Biochemist: The target is a family 2 glycosyl transferase from Paenibacillus: MIVKNESGRYLKQALERHRLYIDDAVIIDDGSTDDTIDICLQALDGIPVKLIRNEVSKFSNEITLRKQQWEETLSVNPQWILNLDADEWFEDRFTTEIRQLLDQSNTHVISFRLYDFWTNSAYREDSNWQAHLFYRPFLLRYNPDFPYVWKETPQHCGRFPENIYQQPNELSNLRLKHFGWANVADRLQKFNRYTLLDPDAVYGLKEQYLSIIDSNPHLIEWVD

The starting binder is a nanobody: QVQLQESGGGLVQPGGSLRLSCAASGSTLDDDPPGWYRQVPGKERELVATILSSGYTLFADSARGRFTISRGNAKNTVYLQMNNLKPEDTAVYYCWSAPDDFPGVGTWGQGTQVTVSS

The predicted pose of the binder on its target:
């Protein structure tokens, strides 16, 4: 997991969930100035943690940060790599089902649907908020004999090497929750950033930005 | 905004084949990676196949090995070749396209019916 200034956000809740289904953690602190590191170590107490501190953030060149994360993760000799952000965790049944899923899998890549939460208990679904129809890779069986290739771009390089789907892959019906939009203050901050700093947004993108502050979003209550 | 139109649906016997086409207008499918979904009445739309921005393809387990997805030469058309069709493949098939960075703002076609019955 890569973290930066996650104090008072979702990091504690995410790690308290993750500790139920991980064997080890690799944490990259990418230049935090708050108690983010203390939150990581307290939430993961009793679990082996490899902690790396970047004094200067590498976020301006995402590929450098993702390659650092990849190399540090490989150094702990993993069988399976779960790569989640600080505001993401699975539905409750993941904890009881994941070990059997991995034991029965003959694949190298498992993809899941990501649900954009608009409250602590409901996700958004409308013409601008349909990401939960898409599958994205979050679990990778490490193969030391596979020639992994990264998308060498400063931004949008992905969580994993771009060629992982050359290996056998599967889709899971287990669901991943994303809380980056669940707090009103976070939504307003992101809205202000996008509308003030990205004035040349593509038409479809601009409609999504405006929808962030929609006073009557279509929300669906989460059912486990 | 891209507009999507599906064609090539119809009635086919079990074991038969169909080729679905999706034509885009207003944009190219290079910018907005395409996919095929299907819906049985009373169920959620489910992924059938998609072409990722990397050029690799994703298939649902029910489609893997029987279906292929491809782009047309003009880069405004996507095809779903469906072979060895089964009664459980009966559904409305939808073309979908979304920007890589903003998949939640994608566009649906109006759908084409596929019916597999003896």
């Amino acid at each position: 997991m890569i973290v930066k200034n996650e104090s008072g956000r979702y990091l504690k809740q995410a790690l308290e969930r993750h500790r139920l289904y991980i064997d080890d953690a690799v944490i990259i602190d990418d230049g935090s100035t708050d108690d983010t590191i203390d939150i990581c170590l307290q939430a993961l107490d009793g679990i082996p943690v490899k902690l790396i501190r970047n004094e200067v953030s590498k976020f301006s060149n995402e590929i450098t940060l993702r390659k650092q994360q990849w190399e540090e993760t490989l150094s702990v000799n993993p069988q399976w790599i779960l790569n989640l952000d600080a505001d993401e965790w699975f539905e409750d049944r993941f904890t009881t089902e994941i070990r059997q899923l991995l034991d029965q899998s003959n694949t190298h890549v498992i993809s899941f649907r990501l649900y954009d939460f608009w409250t602590n208990s409901a996700y958004r679904e409308d013409s601008n908020w349909q990401a939960h129809l898409f599958y994205r890779p979050f679990l990778l069986r490490y193969n030391p004999d596979f020639p992994y290739v990264w998308k060498e771009t400063p931004q949008h390089c992905g969580r994993f090497p771009e060629n992982i789907y050359q290996q056998p892959n599967e889709l899971s019906n287990l669901r991943l929750k994303h809380f980056g939009w669940a707090n009103v203050a976070d939504r307003l901050q992101k809205f202000n950033r996008y509308t003030l700093l990205d004035p040349d947004a593509v038409y479809g993108l601009k409609e999504q930005y405006l929808s962030i502050i929609d006073s009557n979003p279509h929300l669906i209550e989460w059912v486990d | 905004q891209v507009q999507l139109q599906e064609s090539g649906g119809g009635l086919v016997q079990p074991g038969g084949s169909l080729r679905l086409s999706c034509a885009a207008s207003g944009s190219t499918l290079d910018d907005d990676p395409p996919g095929w979904y299907r819906q049985v009445p009373g169920k959620e739309r489910e992924l059938v196949a998609t072409i990722l921005s990397s050029g690799y393809t994703l298939f649902a387990d029910s489609a893997r090995g029987r279906f292929t997805i491809s782009r047309g030469n003009a880069k405004n058309t996507v095809y779903l070749q469906m072979n060895n069709l089964k009664p459980e493949d009966t559904a409305v098939y939808y073309c979908w396209s979304a920007p890589d960075d903003f998949p939640g703002v994608g566009t649906w076609g109006q759908g084409t019916q596929v019916t597999v019955s003896s």

Where do they meet?

Structural biologist: All structures and binding outcomes here are computed predictions, not measurements. Numbering runs sequentially along each chain, not by an antibody scheme. The binder's CDR3 loop lies against target residues Asn128 to Phe134 and reaches His156, Leu205 and Gln208. CDR2 covers the target's Tyr165 region, while the framework meets target Leu133 and Tyr135.

Biochemist: Are the binder replacements p.Leu52Phe and p.Tyr56Asn together predicted to strengthen or weaken the complex?

Structural biologist: To weaken it. In the parent sequence, meaning the best design so far, both residues rest on target Tyr165, and binder Tyr56 also hydrogen-bonds to target Gln166. The mutant cannot be placed reliably, so lost aromatic packing is only a possible cause.

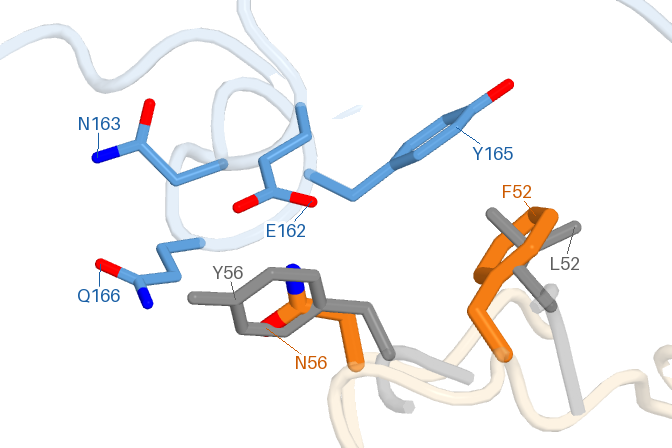
Replacements p.Leu52Phe and p.Tyr56Asn near target Tyr165 and Gln166, with old side chains gray, new ones orange and target residues blue. These views use one predicted model apiece and draw its polar contacts as dashes; a bond that most other predictions lack is treated as absent in the text.

Biochemist: Is p.Ser54His with p.Pro103Asn expected to bind better or worse?

Structural biologist: Far worse, in the prediction. Binder Ser54 only grazes target Glu162, whereas binder Pro103 lies against target Phe134. Removing proline may loosen CDR3, but the mutant has no dependable pose to show it.

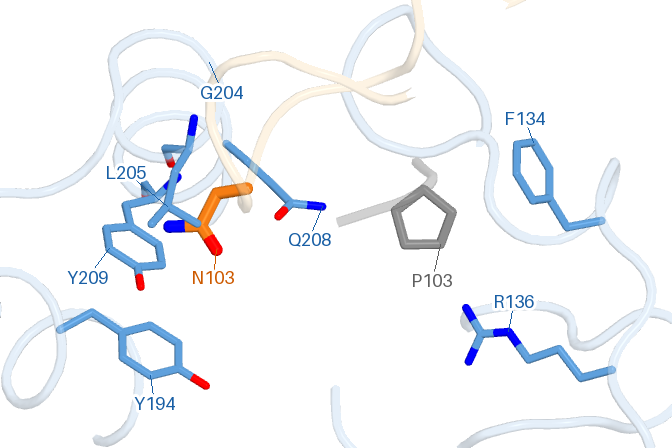
Replacement p.Pro103Asn, overlaid on the parent's pose, near target Phe134 and Arg136.

Biochemist: How do p.Pro34Val and p.Asp100Glu affect the bound state?

Structural biologist: They are predicted to stabilise it, and both enter the parent sequence. Neither original residue holds a steady contact, nor does Val34. Binder Glu100, longer than aspartate, forms a salt bridge with target Lys151. Binder Pro33 also settles onto target Phe134, while binder Glu44 loses its bridge to target Arg113. Either replacement could be responsible.

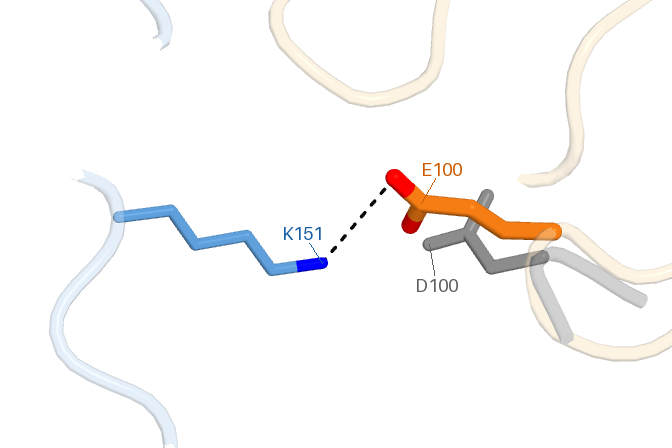
Replacement p.Asp100Glu beside target Lys151.

Biochemist: Could p.Leu52Tyr with p.Tyr56Ser cost the binder some grip?

Structural biologist: Yes, the modelled grip loosens. Both new residues touch target Tyr165, but the short serine gives up target Asn163 and Gln166. Binder Pro33 and Pro103 also leave target Phe134 and Ala131, respectively. Binder Tyr37 reaching Phe134 and the restored Glu44 bridge apparently cannot compensate.

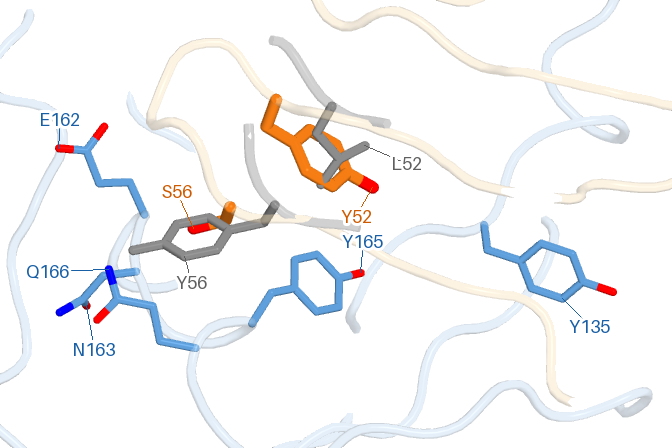
Replacements p.Leu52Tyr and p.Tyr56Ser near target Asn163, Tyr165 and Gln166.

Biochemist: Where does p.Pro103Asn with p.Gly104Arg land relative to the parent sequence?

Structural biologist: Below it in predicted binding. Binder Asn103 keeps target Phe134 and hydrogen-bonds to target Arg136. Binder Gly104 bonds backbone to backbone with target Trp129 and Gln130; arginine retains only the latter bond. It gains a salt bridge to target Asp116, but brings positive charge close to Arg136, which may outweigh that gain.

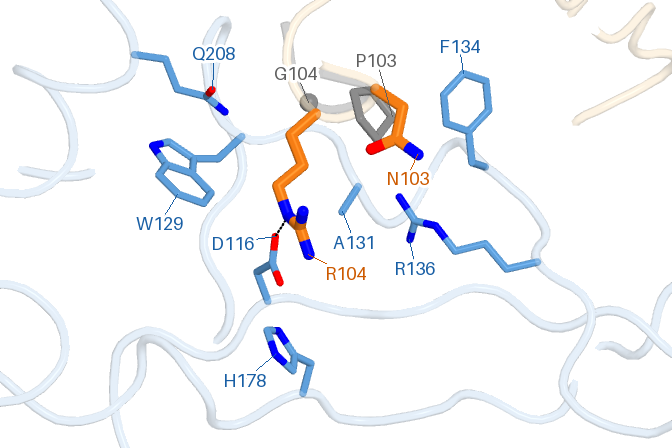
Replacements p.Pro103Asn and p.Gly104Arg near target Asp116, Phe134 and Arg136.

Biochemist: Does p.Tyr56Asn with p.Val105Asp make predicted binding tighter or looser?

Structural biologist: Much looser, with no trustworthy pose. Binder Val105 normally sits against target Asn128 and Gln208. Burying a carboxylate there could be costly, as could removing the binder's Tyr56 ring from target Tyr165.

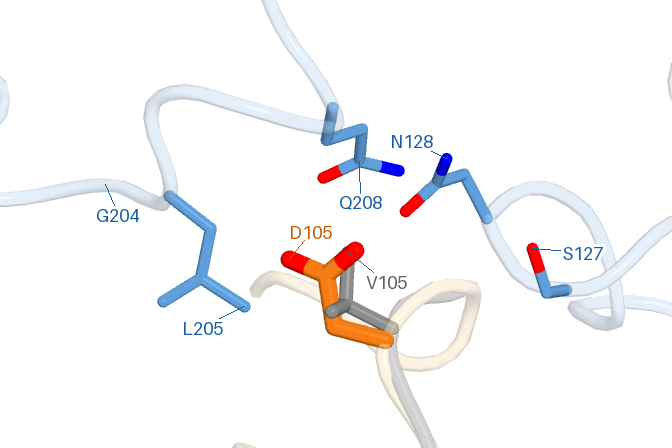
Replacement p.Val105Asp near target Asn128, Leu205 and Gln208.

Biochemist: Do p.Leu52Phe and p.Gly104Asn strengthen or weaken the modelled complex?

Structural biologist: They weaken it. Binder Phe52 stays on target Tyr165. Binder Asn104 trades glycine's backbone pairing for hydrogen bonds to target Asp116 and the Gln130 and Ala131 backbone. Meanwhile, binder Phe102 moves from target Leu205 to His156, and binder Pro33 leaves target Phe134. These mixed changes single out no cause.

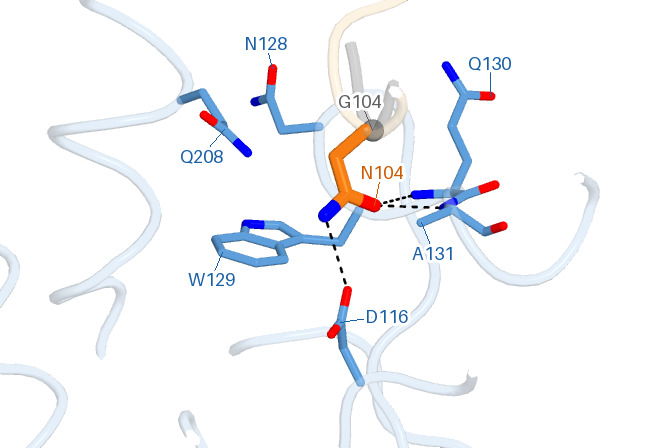
Replacement p.Gly104Asn near target Asp116, Gln130 and Ala131.

Biochemist: Would p.Pro99Gly with p.Val105Ile bind better or worse?

Structural biologist: The prediction is far worse, and the mutant's placement is uncertain. Binder Pro99 has no lasting target contact, but glycine could make its loop too flexible. Isoleucine adds bulk beside target Asn128 and Gln208, and this mutant cannot separate those effects.

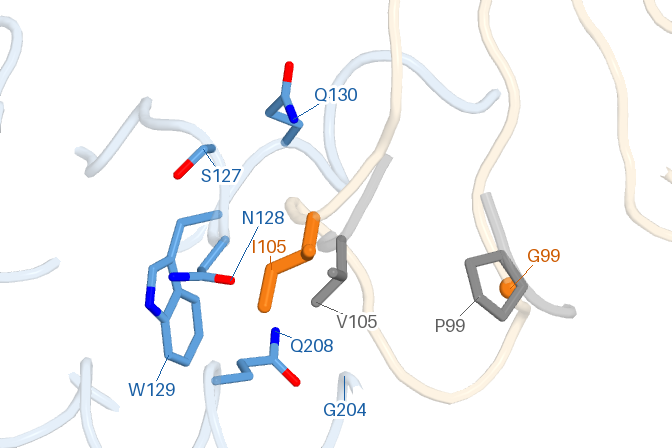
Replacements p.Pro99Gly and p.Val105Ile, overlaid on the parent's pose, near target Asn128 and Gln208.

Biochemist: What do p.Tyr56Trp and p.Asp101Asn do to the bound state?

Structural biologist: They destabilise it in the model. Binder residue 101 touches target His156 with or without its charge. Tryptophan keeps target Tyr165 and Gln166 but loses tyrosine's Asn163 contact and Gln166 hydrogen bond, suggesting that a bigger ring suits this partly polar patch less well.

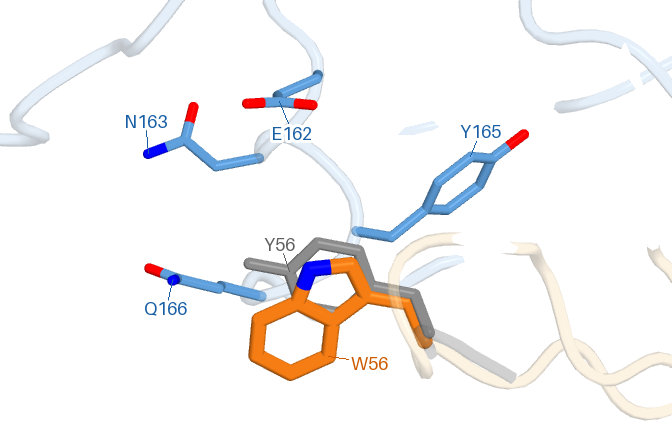
Replacement p.Tyr56Trp near target Asn163, Tyr165 and Gln166.

Biochemist: Could p.Leu52Phe with p.Tyr56Trp cost any grip?

Structural biologist: Yes, the predicted grip loosens. Binder Phe52 reaches target Phe134 as well as Tyr165, but tryptophan again forfeits target Asn163 and the bond to Gln166. Extra aromatic surface seems insufficient here.

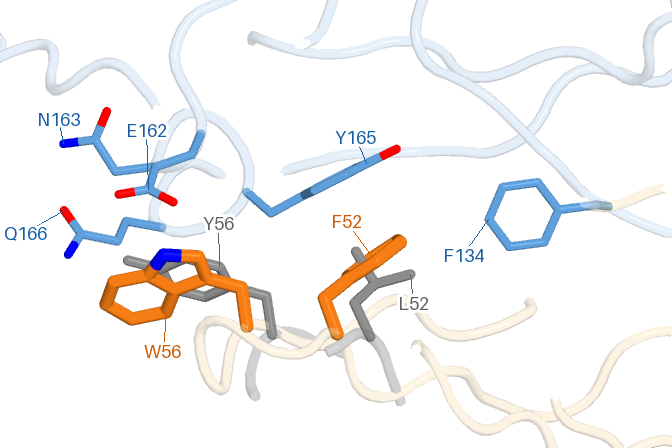
Replacements p.Leu52Phe and p.Tyr56Trp near target Phe134, Tyr165 and Gln166.

Biochemist: Where does the mutant with p.Phe102Asn and p.Gly104Asn land?

Structural biologist: Above the parent sequence in predicted binding, so both are carried forward. Binder residue 102 exchanges packing against target Leu205 for a hydrogen bond to Gln208. Binder Asn104 now preserves glycine's backbone pairing, nestles against target Trp129 and Ala131, and bonds through its amide to the Gln130 and Ala131 backbone. Since p.Gly104Asn fares worse alongside p.Leu52Phe, the accompanying replacement matters.

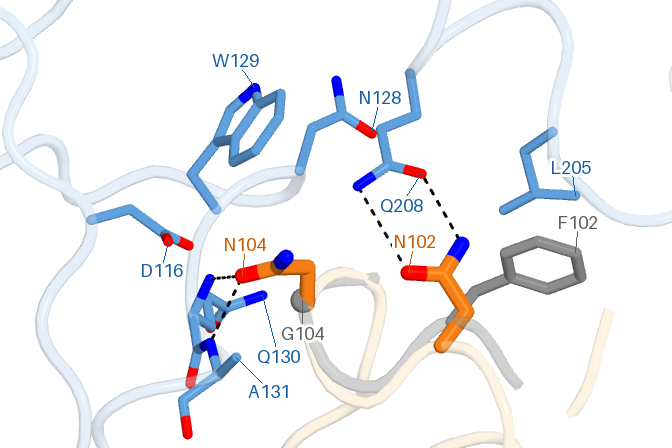
Replacements p.Phe102Asn and p.Gly104Asn near target Trp129, Gln130, Ala131 and Gln208.

Biochemist: Does p.Tyr56Gly with p.Thr57Asn bind more tightly or more loosely?

Structural biologist: Neither; predicted binding is about the same, and the parent sequence stays. Glycine merely brushes target Tyr165 and Gln166, while binder residue 57 goes from grazing target Asn169 to bonding with it through its backbone. Some CDR3 contacts also disappear. The contacts do not explain why losing tyrosine is tolerated here.

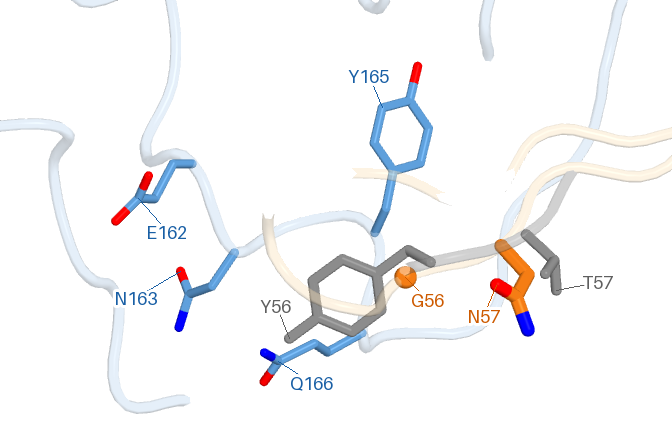
Replacements p.Tyr56Gly and p.Thr57Asn near target Tyr165 and Gln166.

Biochemist: Do p.Leu58Gly and p.Trp96Leu strengthen or weaken the predicted complex?

Structural biologist: They weaken it greatly. Binder Leu96 keeps tryptophan's contact with target Phe134 and adds Leu133. Glycine, however, loses the packing of binder Leu58 against target Tyr165 and Leu171. Hydrogen bonds from binder Tyr56 and Arg64 to target Gln166 and Asn169 also vanish, so Leu58 may brace that region, although shrinking Trp96 could contribute.

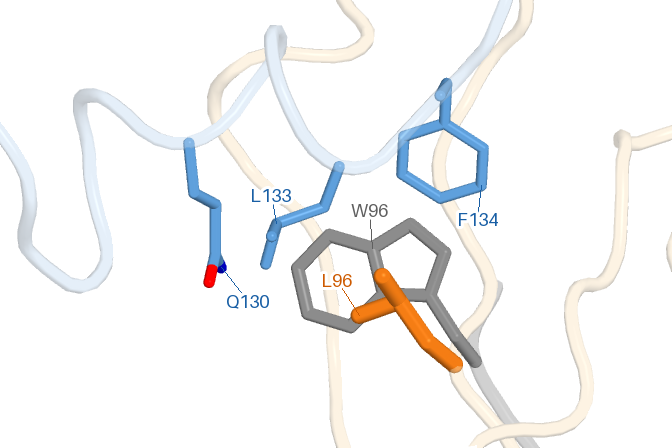
Replacement p.Trp96Leu near target Gln130, Leu133 and Phe134.

Biochemist: Would p.Asn102Arg with p.Asn104His bind better or worse?

Structural biologist: Far worse, as computed. Arginine bonds to the backbone of target Tyr203 instead of to Gln208. Histidine still touches target Trp129 and Ala131 but loses asparagine's hydrogen bonds, and binder Pro103 comes away from target Ala131 and Phe134. The larger side chains probably unseat the loop.

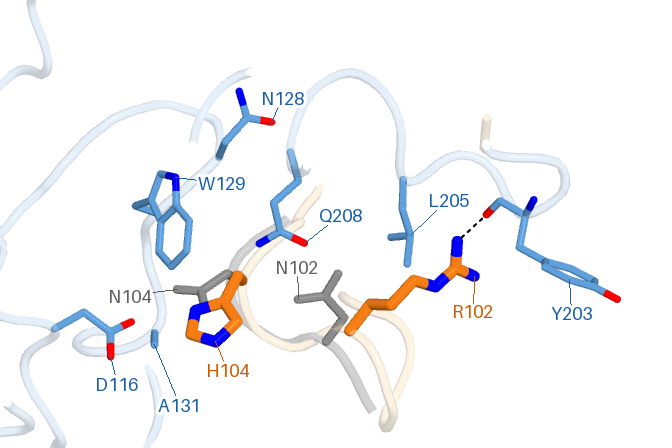
Replacements p.Asn102Arg and p.Asn104His near target Trp129, Tyr203 and Gln208.

Biochemist: How would you characterise the impact of p.Tyr56Met with p.Trp96Lys?

Structural biologist: The modelled bound state is destabilised. Methionine retains tyrosine's packing partners without the hydrogen bond to target Gln166. Lysine still touches target Phe134, but puts a charge by a hydrophobic ring, plausibly at a cost. Binder Gly106 also loses its backbone bond to target Gln130.

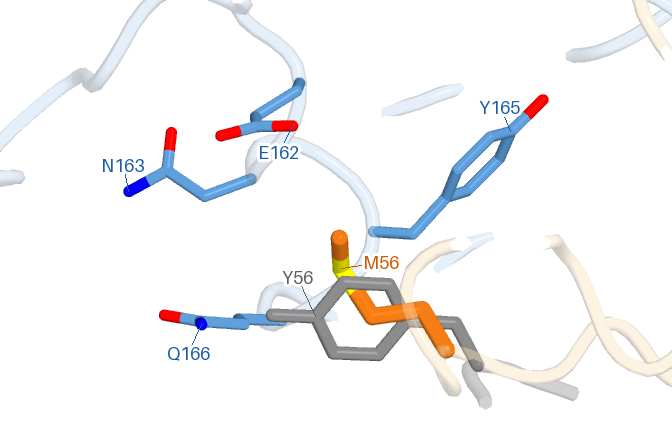
Replacement p.Tyr56Met near target Asn163, Tyr165 and Gln166.

Biochemist: Could p.Pro33Ala with p.Val105Ile cost the binder some grip?

Structural biologist: No, the predicted grip tightens, and both are kept. Alanine retains proline's contact with target Phe134. Isoleucine keeps target Gln208 but drops Asn128 and Leu205, and the bridge from binder Glu100 to target Lys151 disappears. The contacts leave this gain unexplained, though it suggests that the earlier setback with p.Val105Ile owes more to p.Pro99Gly.

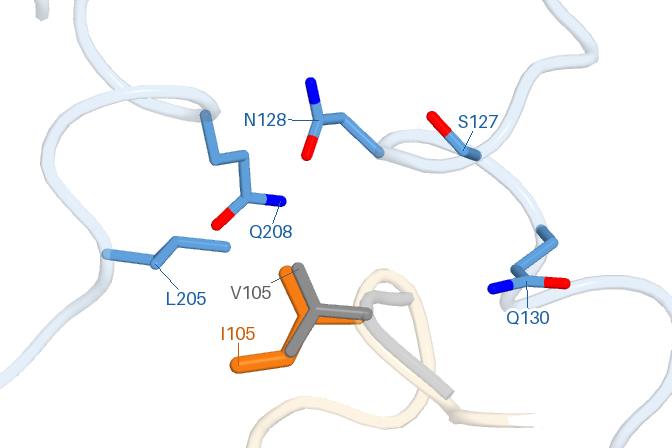
Replacement p.Val105Ile near target Asn128, Leu205 and Gln208.

Biochemist: Which design is best overall?

Structural biologist: This one, with a confidently modelled interface and far better predicted binding than the start: QVQLQESGGGLVQPGGSLRLSCAASGSTLDDDAVGWYRQVPGKERELVATILSSGYTLFADSARGRFTISRGNAKNTVYLQMNNLKPEDTAVYYCWSAPEDNPNIGTWGQGTQVTVSS

It carries p.Pro33Ala, p.Pro34Val, p.Asp100Glu, p.Phe102Asn, p.Gly104Asn and p.Val105Ile.

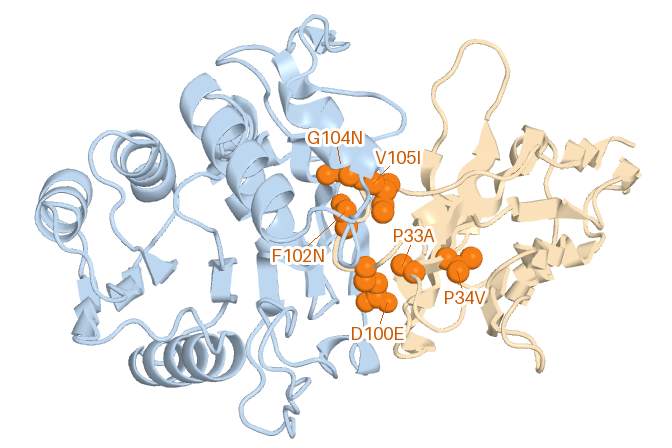
The final complex, with the target pale blue, the binder pale orange and side chains that differ from the start as orange spheres.

Biochemist: What does this target want from a binder?

Structural biologist: The predictions favour hydrophobic packing around a hydrogen-bonded CDR3, although paired replacements leave individual contributions uncertain. Binder Ala33, Trp96 and Pro103 surround target Phe134, while binder Tyr37 and Trp108 cover target Leu133. Small neutral amides suit binder positions 102 and 104, bonding to target Gln208 and the backbone around Gln130, with an aliphatic side chain at binder 105.

Against target Tyr165, the predictions favour binder leucines at 52 and 58, and tyrosine at 56 for combined packing and hydrogen bonding, though glycine there is tolerated alongside Asn57. They disfavour mutants with aromatics at binder 52, glycine at 58 or 99, leucine or lysine at 96, asparagine at 103, arginine at 102, arginine or histidine at 104, or aspartate at 105.